The target is a LigB-like protein from Leptospira interrogans, possibly a single domain of it. The site lay where its N-terminal stretch meets neighbouring strands and loops, and it mixed hydrophobic and polar side chains.

Target sequence: MPAALVSISVSPTNSTVAKGLQENFKATGIFTDNSNSDITDQVTWDSSNTDILSISNASDSHGLASTLNQGNVKVTASIGGIQGSTDFKVTQALEHHHHHH

Starting binder, a 113-residue nanobody: DVQLVESGGGLVQPGGSLRLSCAASESIFSGNAMAWYRQGPGEQRELVAVILKEGLVNYADSVKGRFTISRDNAKNMVYLLMSNLRPEDTAVYYCNRNGRDPWGQGTQVTVSS

Folding the sequences together gives this model.
Amino acid sequence: MPAALVSISVSPTNSTVAKGLQENFKATGIFTDNSNSDITDQVTWDSSNTDILSISNASDSHGLASTLNQGNVKVTASIGGIQGSTDFKVTQALEHHHHHH
Amino acid sequence: DVQLVESGGGLVQPGGSLRLSCAASESIFSGNAMAWYRQGPGEQRELVAVILKEGLVNYADSVKGRFTISRDNAKNMVYLLMSNLRPEDTAVYYCNRNGRDPWGQGTQVTVSS
């Protein structure tokens, strides 16, 4: 049988980032032959709440997330019905730019 | 700018075969996972098969063993060989970049006696 994708691992896991900062997510595919590879630019990235965190599927920025508002979201990478995900938290903006929306 | 063009659909009897083709622009195809989706009458669009840029594949359970997805990276082409077709395979078939915009117009497959 040819190697097939078994699972997707998303990193970093369970991260917390202040509003206004960015995070680069990576997707690692794990295959039936025990190999793995970086599939960050082949998966579709999704945020459970794009008002809190947006995540790019653009060709030059796959997996780049921008923090927009405080809150908790789930970040998902998917391909062909297989998903990997992680929780992510956006906290208050740093320093003298504190404000609430 | 032509981004996705599906072809090869038609009317076929149960048990028959068809080969679908998809021509994609380089910006959609190059470096990306490609997929076939289908949408039957009154149904939501569903994934049929996906192929990674390296050629690794995955299939919906309903088509495993009957359908084969392939790609030609030199020509920016994706194919779906459908065998042992059933009436429930009747749908518009779409080629697509792993579920993302844009979408083509699709090609109709009708399996009926």

Numbering runs sequentially along each chain, not by an antibody scheme. All structures here were computed, and each change in binding reflects a prediction of the variant's interface, not a measurement. Each trial mutated the parent, meaning the best design up to that point.

## Trial 1: L56G

The binder's Leu56, in CDR2, packed on target Ala3 and Phe31. The L56G variant was assessed as beneficial for predicted binding and became the parent. Gly56 only grazed those residues, but neighbouring Val57 gained packing on target Pro2 and backbone hydrogen bonds with Ala3 and Leu5, while CDR3 lost some contact. Small, flexible glycine probably let CDR2 settle against the target's N-terminal stretch.

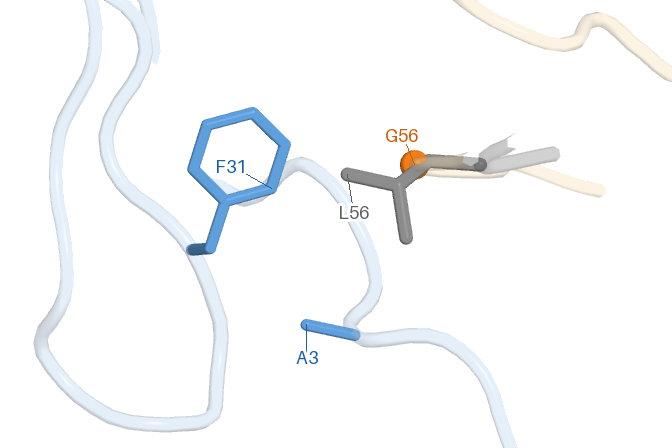
L56G beside target Ala3 and Phe31, with the old side chain gray, the new one orange and target residues blue. Dashes in these pictures mark polar contacts in a single prediction; a bond that most other predictions lack is treated as absent in the text.

## Trial 2: L52Y

Leu52, in CDR2, lay against target Phe31, Gln42 and Ile79. Under L52Y, predicted binding was better, and the mutation was kept. Tyr52 touched Leu5, Phe31 and Ile79, and the binder's Asn58 gained packing on Ala4 and Leu5. Fuller coverage of this hydrophobic patch apparently outweighed the losses, which included Lys53's salt bridge to target Asp41.

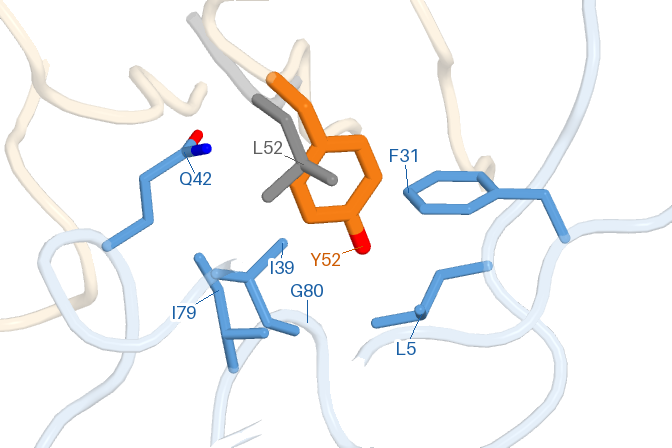
L52Y among target Leu5, Phe31, Ile39, Gln42, Ile79 and Gly80.

## Trial 3: A33P+V57T+N58I

Ala33, in CDR1, packed on target Ile79. In CDR2, Val57 touched Pro2 and hydrogen-bonded to Ala3, while Asn58 touched Ala4 and Leu5 and hydrogen-bonded to Leu5's backbone. With all three mutations made, predicted binding went down sharply, and the parent stayed. No reliable placement on the target emerged, so contacts could not identify the cause.

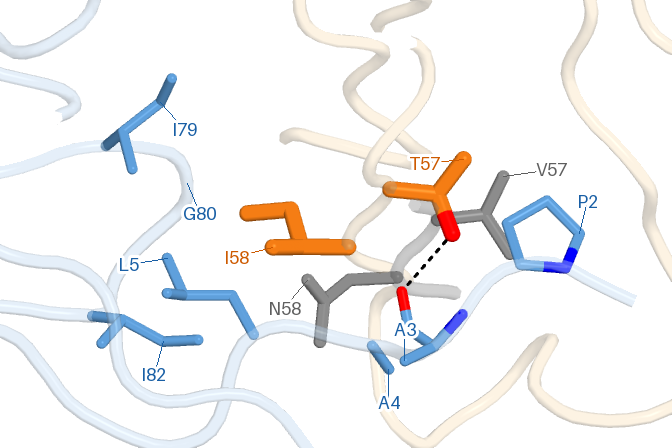
V57T and N58I near target Pro2, Ala3, Ala4, Leu5, Ile79, Gly80 and Ile82.

## Trial 4: N58L+N98S+R100Y

Asn58 sat against target Ala4 and Leu5. In CDR3, Asn98 packed on Ile79 and hydrogen-bonded to Thr44 and Ser78's backbone, while Arg100 bonded to the backbone of target Asn57. These mutations in the binding region strongly disfavored predicted binding and were dropped. The binder docked differently, with Leu58 on Leu5, Phe31 and Gln42, Ser98 bonded to Gln42, and Tyr100 against Asp41 and Asp60. Losing the original hydrogen bonds may have freed it to move.

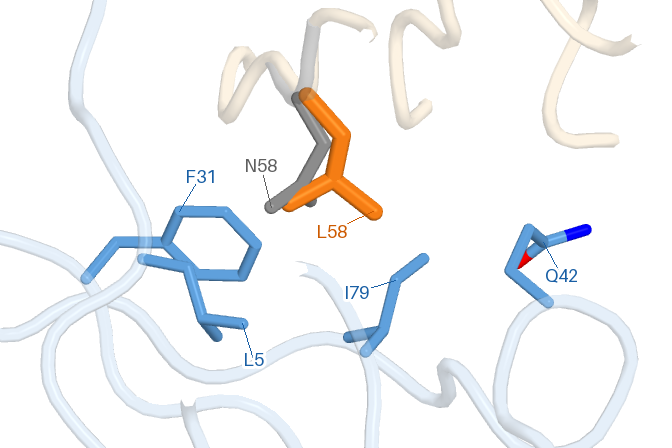
N58L with target Leu5, Phe31, Gln42 and Ile79, the old binder laid onto the new pose.

## Trial 5: N58I

This trial changed only Asn58, which hydrogen-bonded to the backbone of target Leu5. What N58I did was greatly reduce predicted binding, and it was not kept. The binder's position was too uncertain to read contacts from. Isoleucine cannot make that side-chain hydrogen bond and may have crowded Tyr52. In this parent it was enough to account for the result of trial 3.

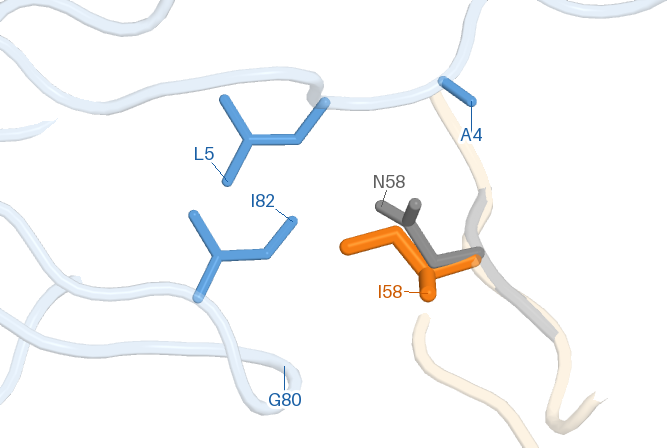
N58I near target Ala4, Leu5, Gly80 and Ile82, the variant laid onto the parent's pose.

## Trial 6: Y52L+E54M+N58I

Tyr52 packed on target Leu5, Phe31 and Ile79, Glu54 (also CDR2) hydrogen-bonded to Ser37 and Gln42, and Asn58 touched Ala4 and Leu5. The triple variant was judged beneficial for predicted binding and became the parent.

Ile58 now packed on Leu5, Ile79, Gly80 and Ile82, Leu52 met Phe31 and Gln42, and Met54 had no consistent partner. Lys53 regained its salt bridge, and Val57 its backbone bond to Leu5. The contrast with trial 5 suggested that Ile58 needed the room left by a smaller residue at 52, though a role for E54M could not be excluded.

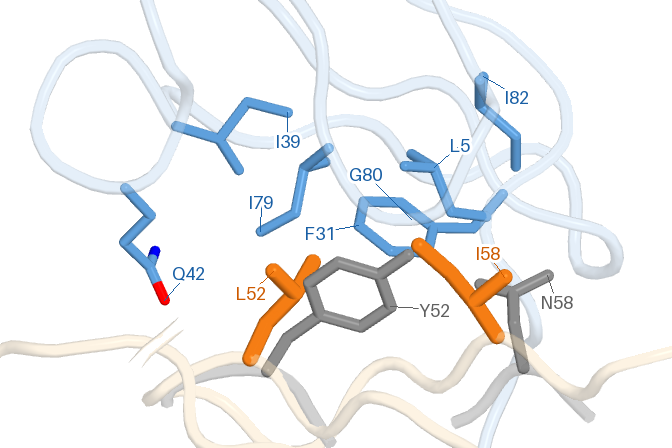
N58I and Y52L among target Leu5, Phe31, Ile39, Gln42, Ile79, Gly80 and Ile82.

## Trial 7: A33P+R100A

By now Ala33 only brushed target Gln42 and Ile79, and Arg100 hardly reached Asn57 and His62. Under A33P+R100A, predicted binding was better, and both were carried forward. Pro33 packed on Gln42 and Ile79, while Ala100 made no lasting contact. The binder's Gly31 gained a backbone hydrogen bond to Gln42, Leu52 reached Ile79, and Met54 reached Ile39. Proline may have filled a gap and stiffened CDR1, but neither mutation was tested alone.

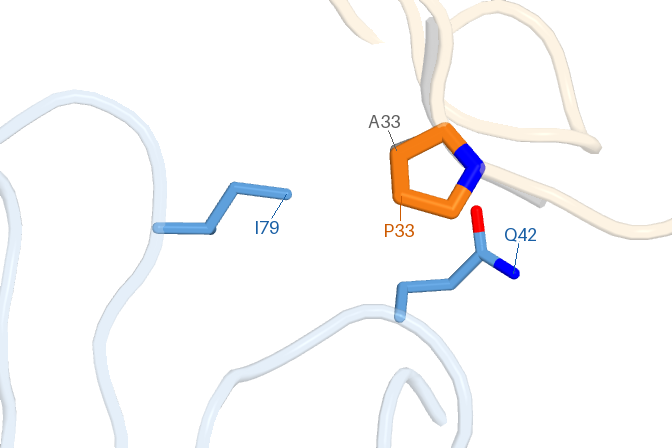
A33P beside target Gln42 and Ile79.

## Trial 8: G56L

Gly56 made only glancing contact with target Ala3 and Phe31. When leucine was put back, predicted binding went down steeply, so glycine stayed. Leu56 packed on both residues, but Leu52 traded Phe31 for Ile39, and Met54 lost Ile39. The added bulk seemed to displace its CDR2 neighbours, consistent with trial 1.

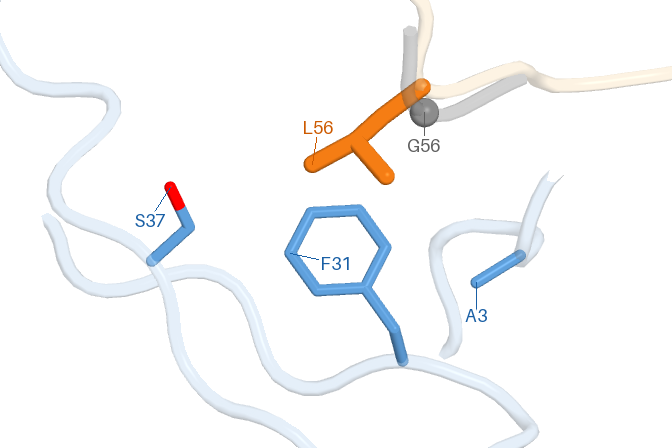
G56L near target Ala3, Phe31 and Ser37.

## Trial 9: L52Y+K53N

Leu52 packed on target Phe31 and Ile79. Lys53, next along CDR2, formed a salt bridge with Asp41 and met Gln42 through packing and a backbone hydrogen bond. This pair of mutations heavily disfavored predicted binding and was discarded. No dependable pose was found. Asparagine removed the charge, and Tyr52 was again paired with Ile58, as in trial 5, so either could have contributed.

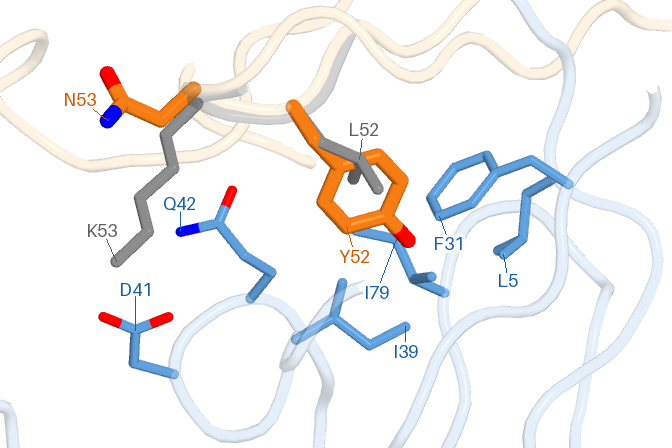
L52Y and K53N near target Leu5, Phe31, Ile39, Asp41, Gln42 and Ile79, the variant laid onto the parent's pose.

## Trial 10: G31F+G56S

The binder's Gly31, in CDR1, hydrogen-bonded through its backbone to target Gln42, and Gly56 skimmed Ala3 and Phe31. The pair's effect was to cut predicted binding severely, and the parent stood. The new phenylalanine found no steady partner. Ser56 packed on target Phe31, but Met54 lost Ile39 and Ile58 lost Gly80. Both loops may have depended on glycine's flexibility, though the two effects were not separated.

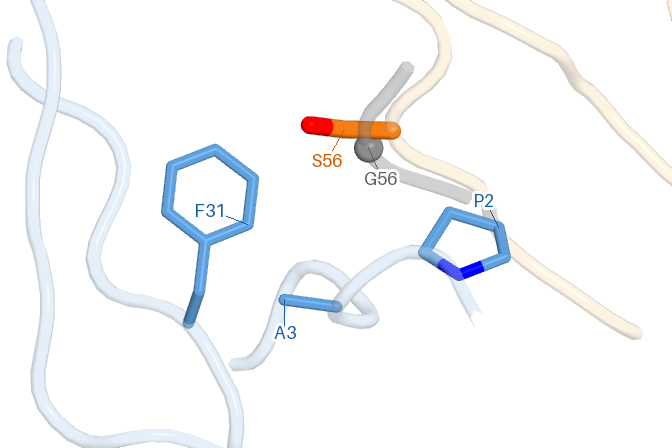
G56S near target Pro2, Ala3 and Phe31.

## Trial 11: P33T

Pro33 rested on target Gln42 and Ile79. The P33T variant was rated strongly detrimental to predicted binding and was set aside. Thr33 kept Ile79 and hydrogen-bonded to Gln42, but Gly31 lost its own bond to Gln42. A new polar contact apparently could not replace proline's hold on the shape of CDR1.

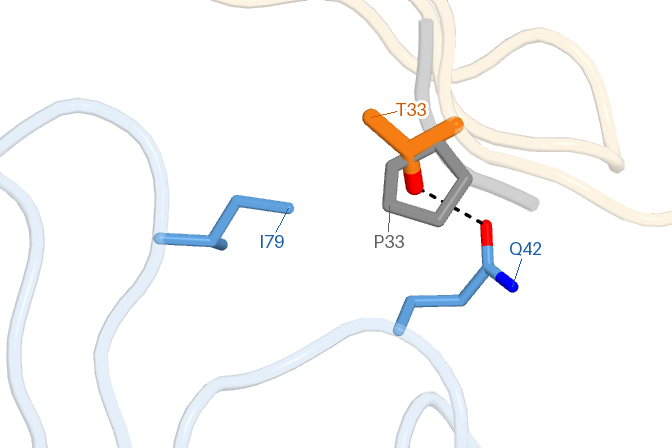
P33T beside target Gln42 and Ile79.

## Trial 12: I58A

Ile58 packed on target Leu5, Ile79, Gly80 and Ile82. Under I58A, predicted binding was worse, so isoleucine remained. Ala58 scarcely reached Gly80 and Ile82, although the binder's Val50 picked up Gly80. A methyl group was probably too small to cover this hydrophobic patch.

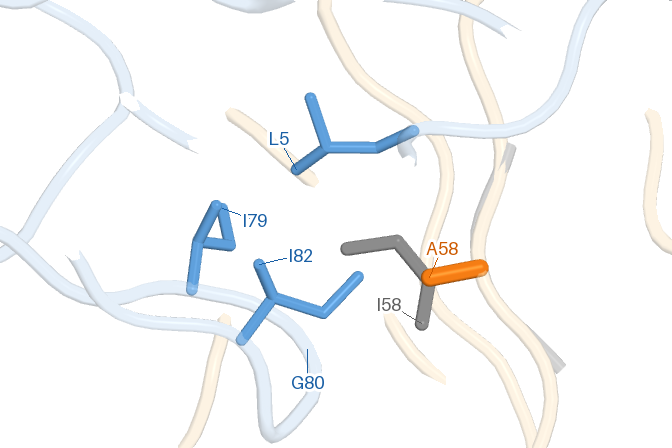
I58A facing target Leu5, Ile79, Gly80 and Ile82.

## Trial 13: P33H

This trial returned to Pro33, which lay on target Gln42 and Ile79. With histidine there, predicted binding fell a long way, and proline was retained. His33 touched Gln42 and hydrogen-bonded to Asp38's backbone, but the binder shifted: Gly31 lost Gln42, Val50 moved from Ile79 to Gln42, and framework Leu47 from Gly80 to Ile79. The larger, polar ring probably did not fit proline's space.

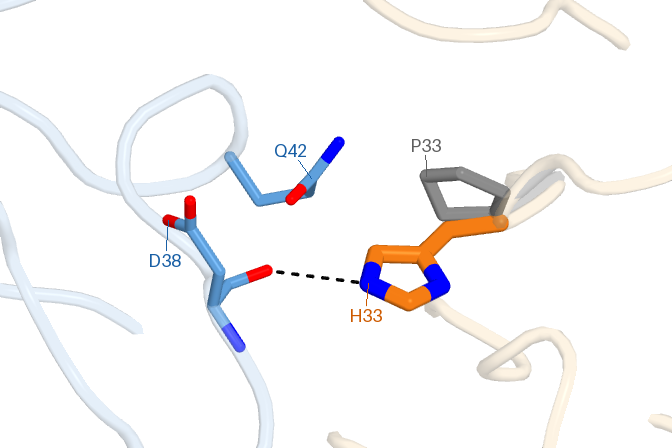
P33H with target Asp38 and Gln42, the old binder laid onto the new pose.

## Trial 14: K53Y

Lys53 paired with target Asp41 and also contacted Gln42. K53Y, within the binding region, disfavored predicted binding and was not adopted. Tyr53 kept only the backbone bond to Gln42, while Gly31 lost Gln42, Leu52 lost Ile79 and Met54 lost Ile39. Without the salt bridge, this edge of the interface seemed to loosen.

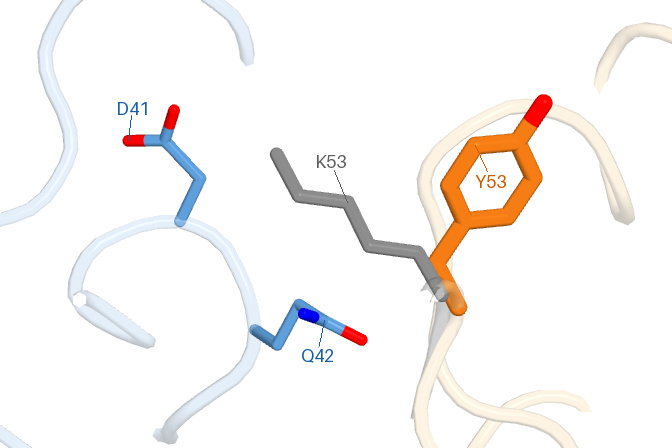
K53Y beside target Asp41 and Gln42.

## Trial 15: L52G

Leu52 covered target Phe31 and Ile79. What L52G did was reduce predicted binding drastically, leaving the parent in place. The binder adopted another pose, with Gly52 just grazing target Leu68. Removing the side chain likely took away a central hydrophobic anchor.

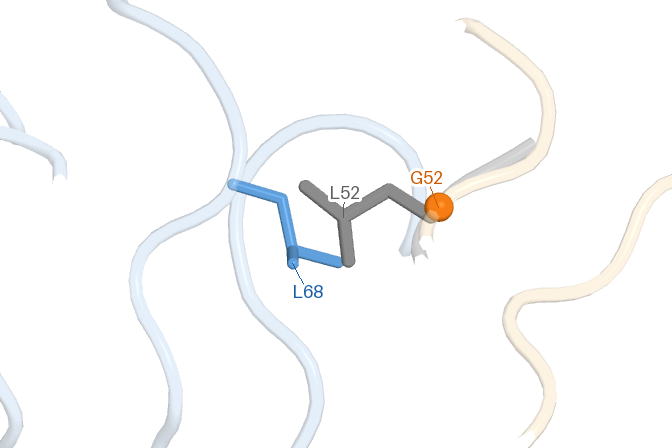
L52G with target Leu68, the old binder laid onto the new pose.

## Trial 16: K53S+V57T

Lys53 engaged target Asp41 and Gln42, while Val57 packed on Pro2 and Ala4 and made backbone hydrogen bonds with Ala3 and Leu5. The double variant was assessed as detrimental to predicted binding and was not kept. Ser53 hydrogen-bonded to Gln42 but offered Asp41 no charge. Thr57 kept the backbone bonds and Pro2 but lost Ala4. The missing salt bridge fitted trial 14, though V57T may have contributed.

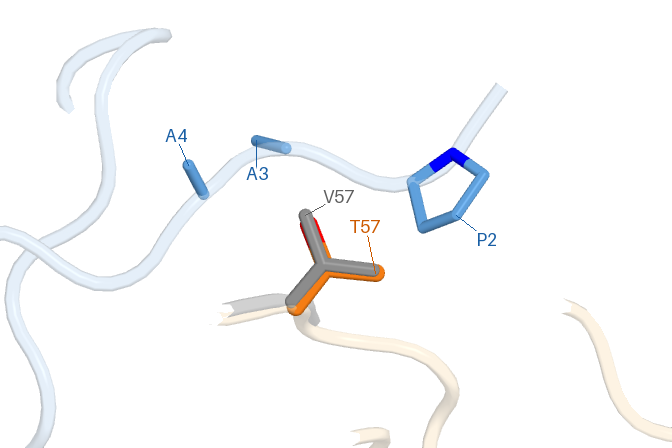
V57T along target Pro2, Ala3 and Ala4.

## The best design

The best design came from trial 7 and differed from the start by A33P+E54M+L56G+N58I+R100A. Its predicted binding was far better than the starting binder's, and its interface was modelled with confidence.

Final sequence: DVQLVESGGGLVQPGGSLRLSCAASESIFSGNPMAWYRQGPGEQRELVAVILKMGGVIYADSVKGRFTISRDNAKNMVYLLMSNLRPEDTAVYYCNRNGADPWGQGTQVTVSS

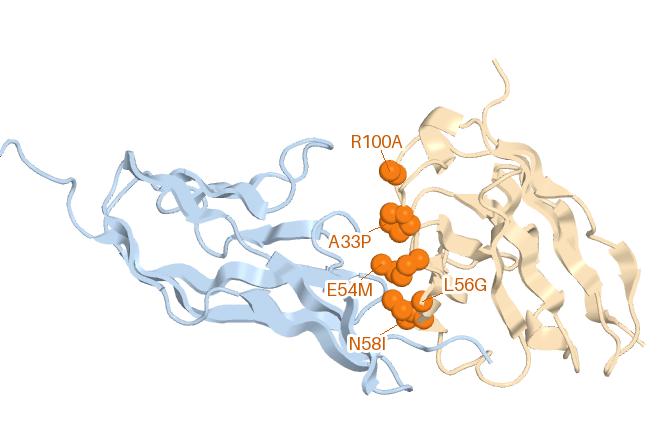
The whole final complex, with the target pale blue, the binder pale orange and side chains that differ from the start as orange spheres.

## What the target wants

The predictions favored a binder led by CDR2, with aliphatic side chains on the target's hydrophobic patch: Leu52 on Phe31 and Ile79, and Ile58 on Leu5, Ile79, Gly80 and Ile82. Leu47, Val50 and Asn98 added packing around Ile79 and Gly80, and Met54 touched Ile39. Glycine was preferred at 56, beside Val57's backbone pairing with the target's N-terminal stretch. At the polar edge, the predictions favored positively charged Lys53 opposite Asp41, and Pro33 on Gln42 and Ile79, with Gly31's backbone bonded to Gln42.

They argued against shrinking binder positions 52 or 58, adding a side chain at 56, removing the charge at 53, or replacing Pro33 with a polar residue. Positions 52 and 58 were best chosen together: Tyr52 was favored alongside Asn58, but every variant pairing it with Ile58 or Leu58 had far worse predicted binding.